Editing a nanobody against bacterial D-tyrosyl-tRNA(Tyr) deacylase

The target, bacterial D-tyrosyl-tRNA(Tyr) deacylase: MISHVVMWKLKNISEGDEVVRRLKNLEGKIPGLISIEAGADTNRSDAAWDVVLISTHESKDALDSYQVHPDHMEVKKFIGSVAAERAVVDFSGS

The starting nanobody, numbered sequentially rather than by an antibody scheme: QVQLVESGGGLVQAGGSLRLSCAASGSTVSLYSLGWYRQAPGKQRELVAAIFTSGNTYYADSVKGRFTLSRDNAKNTVYLQMNSLKPEDTAVYYCNVFDSPGYWGQGTQVTVSS

Computed backbone of the complex, before any changes:
Amino acid sequence: MISHVVMWKLKNISEGDEVVRRLKNLEGKIPGLISIEAGADTNRSDAAWDVVLISTHESKDALDSYQVHPDHMEVKKFIGSVAAERAVVDFSGS
Amino acid sequence: QVQLVESGGGLVQAGGSLRLSCAASGSTVSLYSLGWYRQAPGKQRELVAAIFTSGNTYYADSVKGRFTLSRDNAKNTVYLQMNSLKPEDTAVYYCNVFDSPGYWGQGTQVTVSS
């Protein structure tokens, strides 16, 4: 099982709710995607990023398939148009 | 930081072949998942092929069976072999780290004449 954690800084933080909505809409649509969570940062500390995705996948192969799934690629295209920076950690949880 | 430079584009007749190169510097190419993208005039940039750090590959339906990715670690380069080229393959081709909302190079122009 692979945990996929992504954070973005947005060009305009007002876009955060739409990013979260599009990410959550992937739930139940992609084979091998176990769970998906997304949220906009609420504390707004000096070190804060703007949006987070936390997803879990059955395997590394499932994560690779998720990355190129048509529904995910449409979300990625939108995020690419509004994001300034991206950071990612992928790790094996169990 | 990895830096990627595209090359190998040109003018070719339909049915012909080209091999594009994505040469990496500043880091080892095998540490990154890489994508080849293309953008035709008036269209959005689209993912054509990807090679993941696992070694898994992806090809868009429009190019599957005609395009092949390979990685040469000794040359720190990823290649896109494009066979049976069609006029619809005409575009500027870009290599980038997969899922990077970042900087795009100049790309390499591929023009397929009928």

All structures and binding effects described here were predicted by computation, not measured in a laboratory.

Mutant 1. N56G, D99E and G102L vs. the running best, at this point the starting design: predicted to be much weaker. In the binder's CDR2, N56 had hydrogen-bonded to target D61 and D64. In CDR3, D99 had formed a salt bridge with target K76 and a backbone hydrogen bond to R86, while G102 had no stable partner. The mutant could not be placed reliably on the target, so its new contacts were unknown.

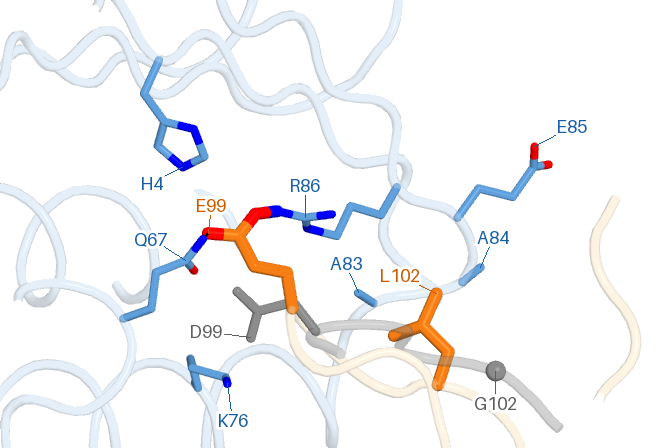
D99E and G102L near target K76, E85 and R86, with old side chains in gray, new ones in orange and target residues in blue. Here and below, any dashes link polar atoms that lie close in one sampled model; the description keeps to bonds found in a majority of the models.

Mutant 2. With F52V, Y58W, F98V and D99F, predicted binding went down sharply. The binder's F52 and Y58 in CDR2 and F98 in CDR3 had all rested against V68 on a target helix. Shrinking both phenylalanines, enlarging the tyrosine and removing the charge at 99 may each have hurt, and no dependable binding mode emerged.

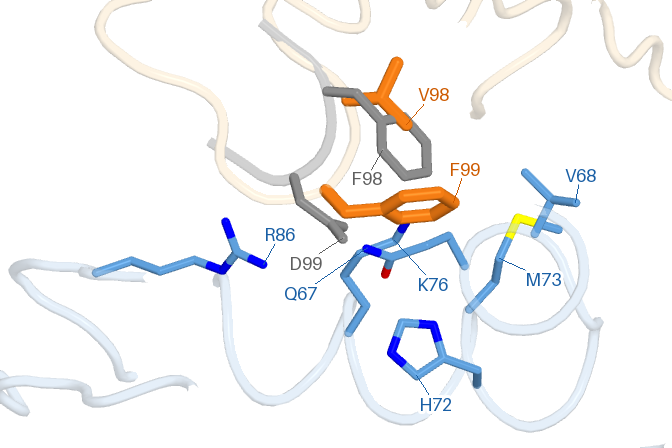
D99F and F98V, overlaid on the earlier pose, near target Q67, V68 and K76.

Mutant 3. Put simply, N56G, F98V and D99E made this binder stick to the target about as before in the prediction. G56 gave up the hydrogen bonds to target D61 and D64, and V98 traded contact with Q67 and V68 for a backbone hydrogen bond to K76. The longer E99 touched target Q67 and formed its salt bridge with R86 instead of K76, though close to the like-charged D90. The binder's L47 gained target V68 while F52 lost Q67. Gains and losses apparently cancelled, and the edits were not kept.

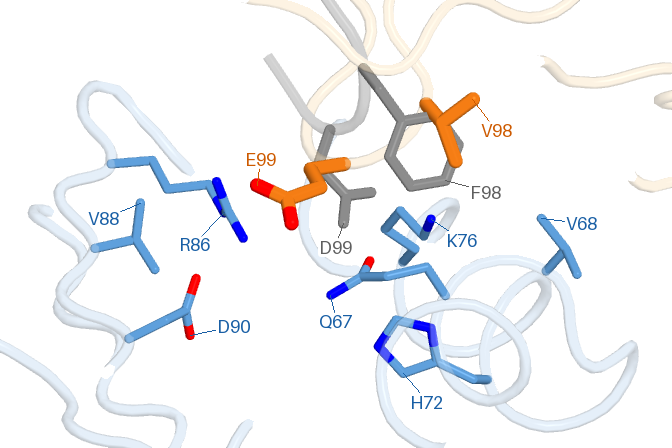
D99E and F98V near target Q67, K76, R86 and D90.

Mutant 4. Against the running best, F52H, D99Y and P101Q likely lost on binding by a wide margin. Histidine put a smaller, more polar ring where F52 had lain across target D64, Q67 and V68, and tyrosine could not replace the salt bridge to K76. P101, in CDR3, had only grazed target R86. The mutant's position was too uncertain to separate these effects.

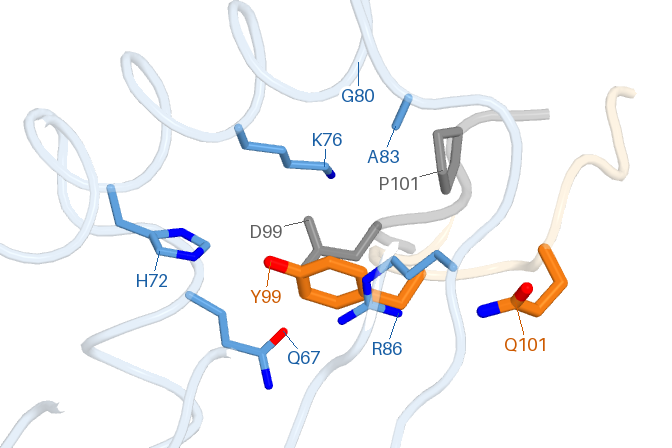
D99Y and P101Q near target K76, A83 and R86.

Mutant 5. Probably, Y58M, F98Q, D99W and P101L left the binder holding the target far less tightly. The edits took two aromatic rings away from target V68 and put a bulky, uncharged side chain in place of the acid beside K76. With no trustworthy model of the complex, the cost could not be assigned to any one of them.

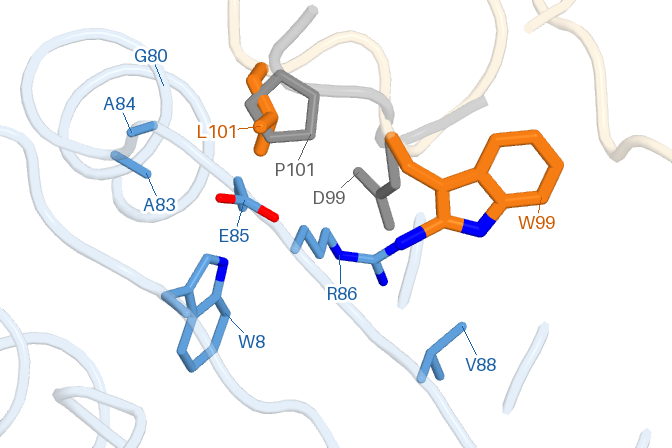
D99W and P101L near target A84, E85 and R86.

Mutant 6. N56G alone vs. the running best: predicted to be weaker. Glycine had no side chain to continue the hydrogen bonds to target D61 and D64, and the binder no longer settled into a clear position. Since mutant 3 had carried the same edit and broken even, its CDR3 edits had presumably made up the loss.

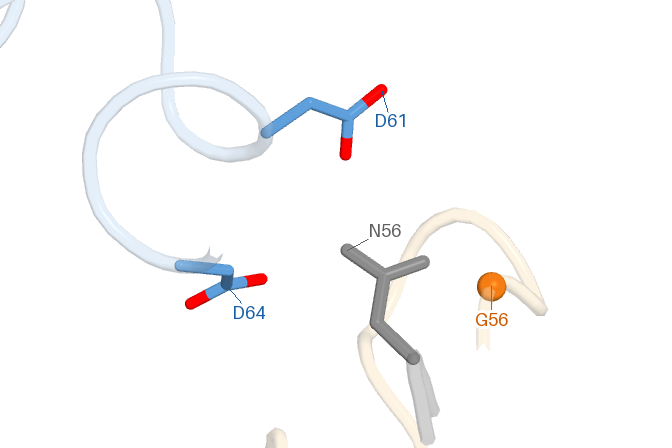
N56G near target D61 and D64.

Mutant 7. What happened to predicted binding with L31R, F98V, D99E and P101G was that it fell steeply. The edits at 98 and 99 had been tolerated in mutant 3, which cast suspicion on the other two. Yet L31, in CDR1, had no lasting target contact, and P101 had only brushed target R86. Swapping rigid proline for glycine may have loosened CDR3, but no reliable pose emerged and the contacts did not explain the drop.

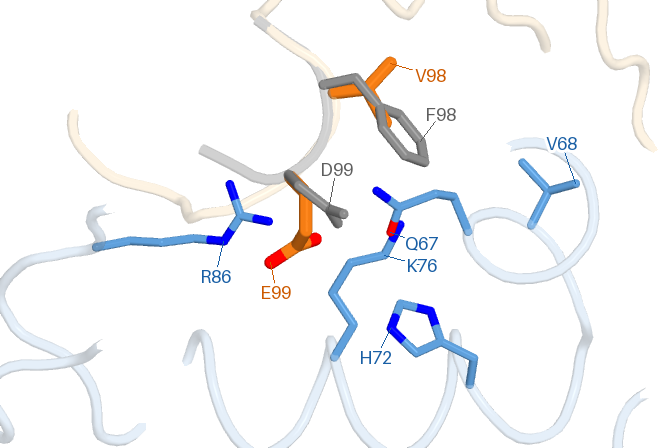
D99E and F98V, overlaid on the earlier pose, near target Q67, K76 and R86.

Mutant 8. Put simply, P101L was predicted to make this binder stick to the target more tightly. Where proline had hardly reached target R86, leucine lay against both E85 and R86 on a target strand. Charged residues like these have nonpolar stems, which probably gave the leucine a surface to cover. The same edit had evidently been outweighed in mutant 5. P101L was carried forward into the new running best.

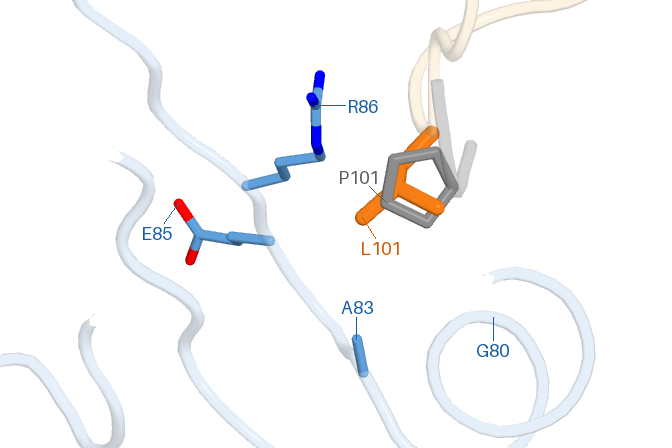
P101L near target E85 and R86.

Mutant 9. Against the running best, now containing L101, the edits Y58H, F98V and D99E likely lost heavily on binding. Y58 and F98 had covered target V68, and D99 had paired with K76. Given mutant 3, the more polar histidine at 58 was a reasonable suspect. However, the background had also changed, and the mutant gave no clear pose to check.

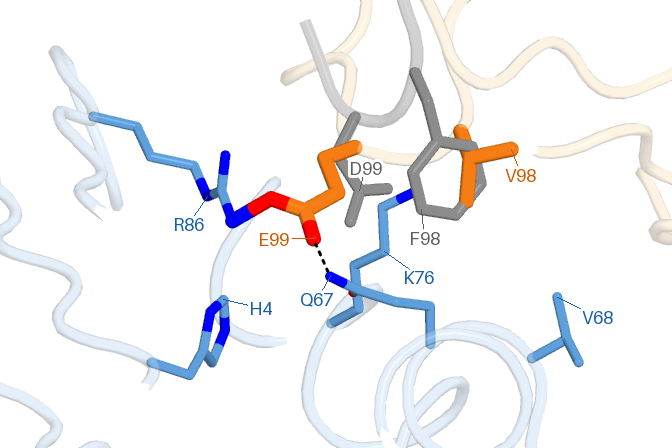
D99E and F98V near target V68, K76 and R86.

Mutant 10. Probably, F52L, Y58H and F98Y left the binder gripping the target much less tightly. All three positions had met target V68. One lost its ring and the other two became more polar, which may have spoiled the fit around that nonpolar side chain. Where the mutant sat remained unresolved.

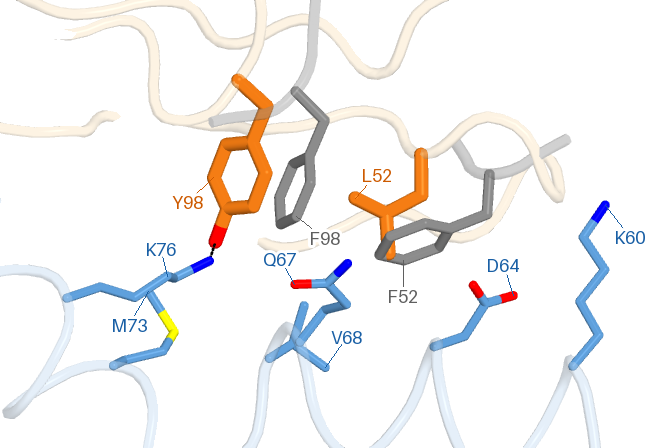
F98Y and F52L near target D64, Q67 and V68.

Mutant 11. T53L, Y58L, F98I and D99T vs. the running best: predicted to be far weaker. T53, in CDR2, had only skimmed target K60, so the more obvious losses were the rings against V68 and the salt bridge to K76. The replacements at 58 and 98 were still hydrophobic, yet the combination yielded no convincing complex.

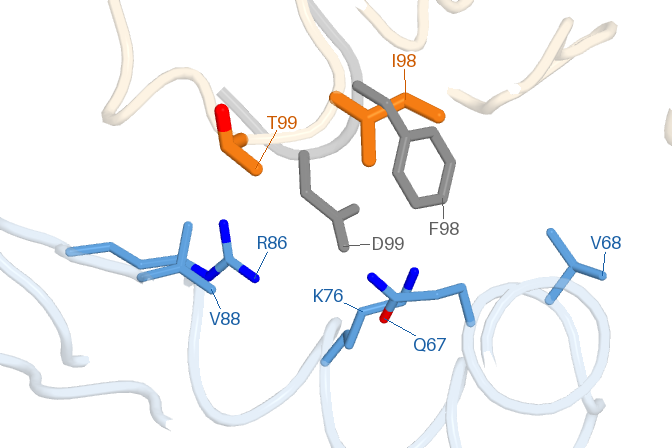
F98I and D99T, overlaid on the earlier pose, near target Q67, V68 and K76.

Mutant 12. With S33I, F52Y, Y58F and F98Y, predicted binding dropped a long way. The rings around target V68 stayed aromatic, merely gaining or losing a hydroxyl, while S33 in CDR1, formerly just within reach of target K60, grew larger. A hydroxyl buried without a partner can be costly, and isoleucine might have crowded its neighbours, but the uncertain pose left both ideas untested.

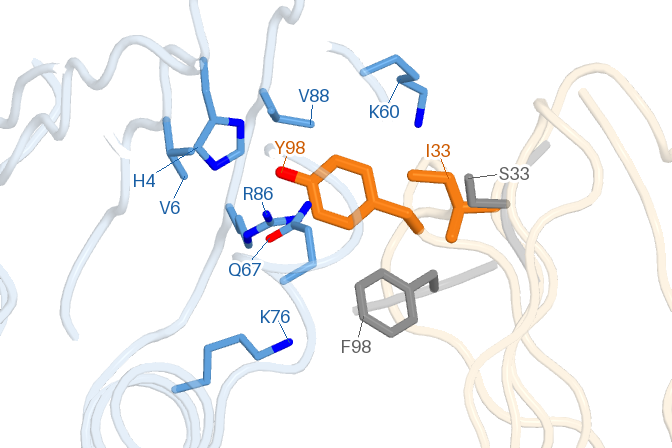
F98Y and S33I, overlaid on the earlier pose, near target K60, Q67 and K76.

Mutant 13. Put simply, F52D, S54P, Y58W and D99L made this binder stick far less tightly in the prediction. F52D put an acid where the ring had lain beside the acidic target D64. S54, in CDR2, had touched target K60 and donated a hydrogen bond to D64, something proline could not do. The salt bridge to K76 was removed as well, and no credible placement was found.

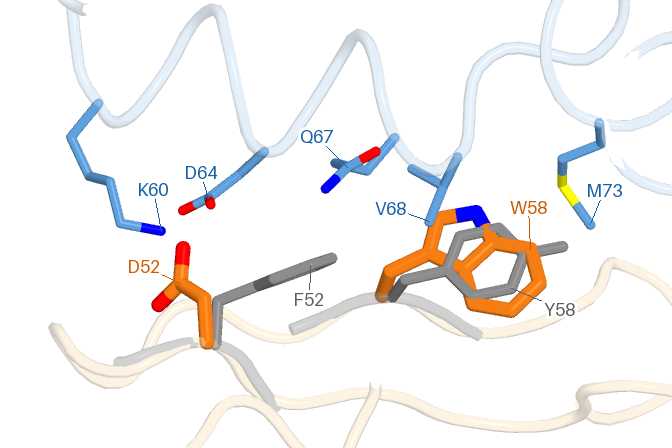
F52D and Y58W, overlaid on the earlier pose, near target D64, V68 and M73.

Mutant 14. Against the running best, Y58I likely lost a great deal of binding. Tyrosine had leaned on target V68, and with isoleucine the binder's position became unclear. As a lone edit, this suggested that hydrophobicity was not enough at 58. A flat ring probably covered V68 in a way that a short, branched side chain could not.

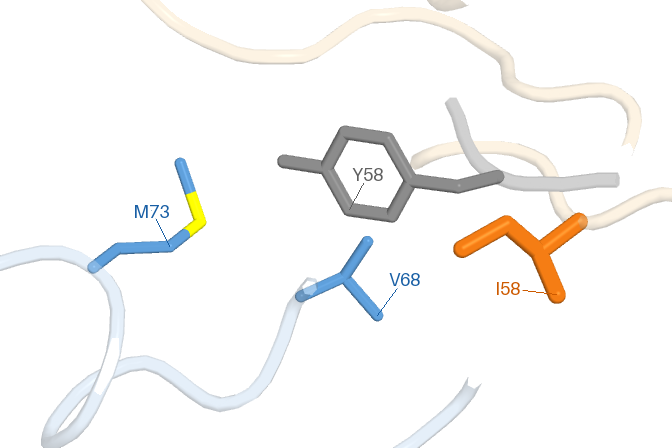
Y58I near target V68 and M73.

Mutant 15. Probably, F98L, D99E and G102M left the binder holding the target more tightly. Unlike the valine of mutant 3, L98 kept contact with target Q67 and V68 while adding the backbone hydrogen bond to K76. E99 again touched Q67 and bridged to R86 near D90. Where glycine had made no stable contact, the long, flexible M102 stretched along target G80, A83, A84 and E85.

The binder also shifted. In its framework, Y37 met target M73, L47 reached V68, and R45 gained a backbone hydrogen bond to K77. In CDR2, F52 left target Q67, and the hydrogen bonds from S54 to D64 and from N56 to D61 were lost. The broader contact presumably outweighed these losses, though no single edit could be credited. All three entered the running best.

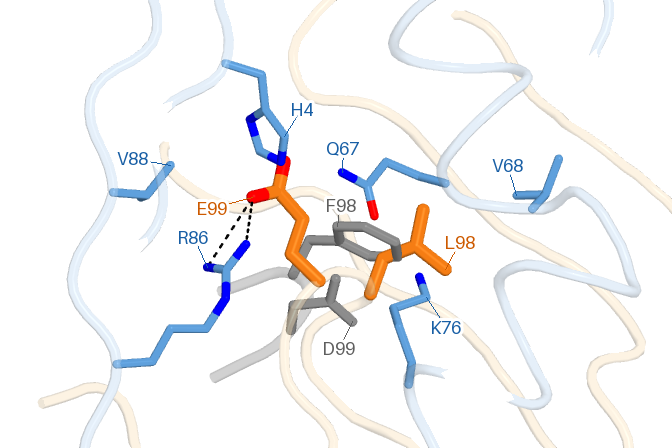
D99E and F98L near target Q67, V68, K76 and R86.

Mutant 16. A50L, S54T, L98R and E99M vs. the running best: predicted to be much weaker. A50 and S54 had made only glancing contact with target V68 and D64, respectively. L98R brought a positive charge to a site by the nonpolar V68 and the positive K76, and E99M removed the acid paired with R86. Either could have contributed, but the complex was too poorly defined to tell.

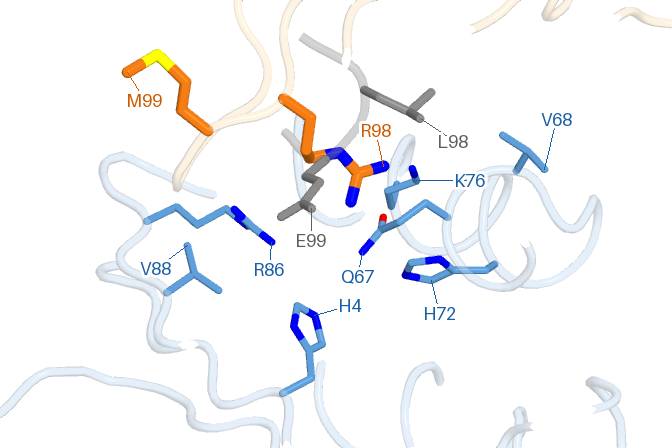
L98R and E99M, overlaid on the earlier pose, near target V68, K76 and R86.

Mutant 17. What happened to predicted binding with S54R, N56G, Y58F and S100D was that it went up. Serine 54 had scarcely reached target D64, whereas arginine lay along K60 and formed salt bridges with D61 and D64. G56 made no stable contact, but N56 was by then only brushing target D61, so its removal probably cost less than in mutant 6. F58 kept a ring against target V68. In CDR3, D100 rested on target R86, which serine had only grazed, and M102 reached R86 too. The new salt bridges were a plausible but unisolated source of the gain, and all four edits were carried forward.

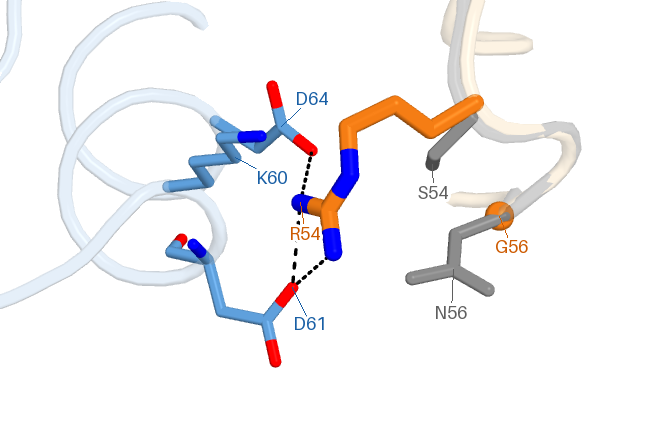
S54R and N56G near target K60, D61 and D64.

Mutant 18. Put simply, F52Y, L98D and L101Y were expected to make this binder stick much less tightly. L98D placed a charge where leucine had covered target Q67 and V68. F52Y added a hydroxyl near target D64 and V68, and L101Y enlarged a side chain that by now lay against K76 and K77. No reliable pose showed which mattered most.

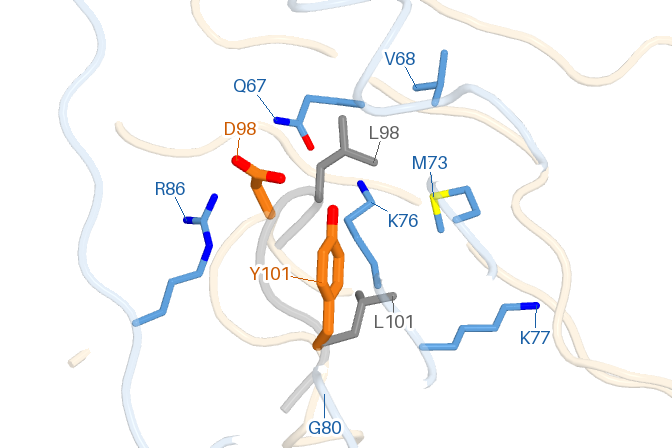
L101Y and L98D, overlaid on the earlier pose, near target V68, K76 and K77.

Mutant 19. Against the running best, F52Q likely lost on binding by a large margin. Phenylalanine had spanned target D64 and V68, and with glutamine the binder could no longer be placed with assurance. This lone edit suggested that the site needed a broad nonpolar face, in keeping with the poor predictions for every other mutant that changed position 52.

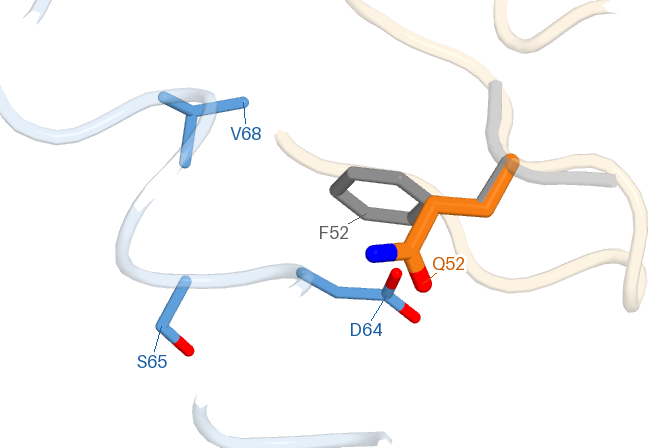
F52Q, overlaid on the earlier pose, near target D64, S65 and V68.

The best design overall was mutant 17, which differed from the start by S54R, N56G, Y58F, F98L, D99E, S100D, P101L and G102M. It was predicted to bind far better than the starting nanobody, with moderate confidence in the modelled interface.

Its sequence: QVQLVESGGGLVQAGGSLRLSCAASGSTVSLYSLGWYRQAPGKQRELVAAIFTRGGTFYADSVKGRFTLSRDNAKNTVYLQMNSLKPEDTAVYYCNVLEDLMYWGQGTQVTVSS

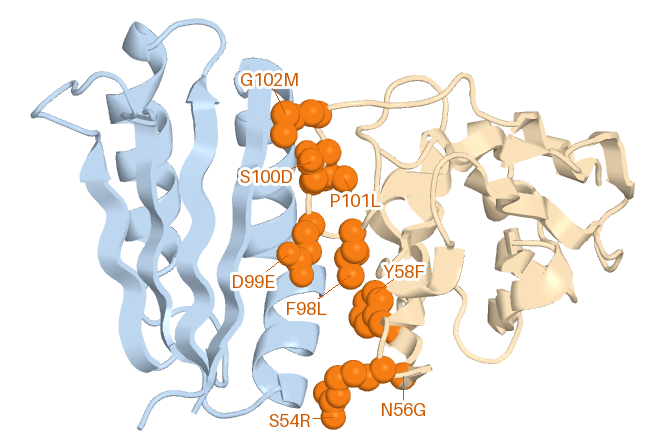
The whole final complex, with the target in pale blue, the binder in pale orange and side chains that differ from the start as orange spheres.

For this target, the predictions favored a nonpolar cover over V68 and M73. The binder supplied it with phenylalanine at 52, a tyrosine or phenylalanine ring at 58 and leucine at 98, supported by framework Y37 and L47. They also favored long hydrophobic side chains in CDR3, with L101 ending up against target K76 and K77, and M102 running from G80 to R86. Around these, they favored complementary charges: R54 facing target D61 and D64, and E99 bridging to target R86 with D100 alongside. Among the edits retained, only P101L showed a benefit on its own, so the others were supported only in combination.

The clearest changes to avoid were glutamine at 52 and isoleucine at 58, each predicted to be very costly alone. Removing the N56 side chain was also unfavorable while it still hydrogen-bonded to target D61 and D64. Less certainly, because these changes always came with others, the predictions argued against any other replacement of F52, a polar or charged residue at 98, and the loss of the acid at 99.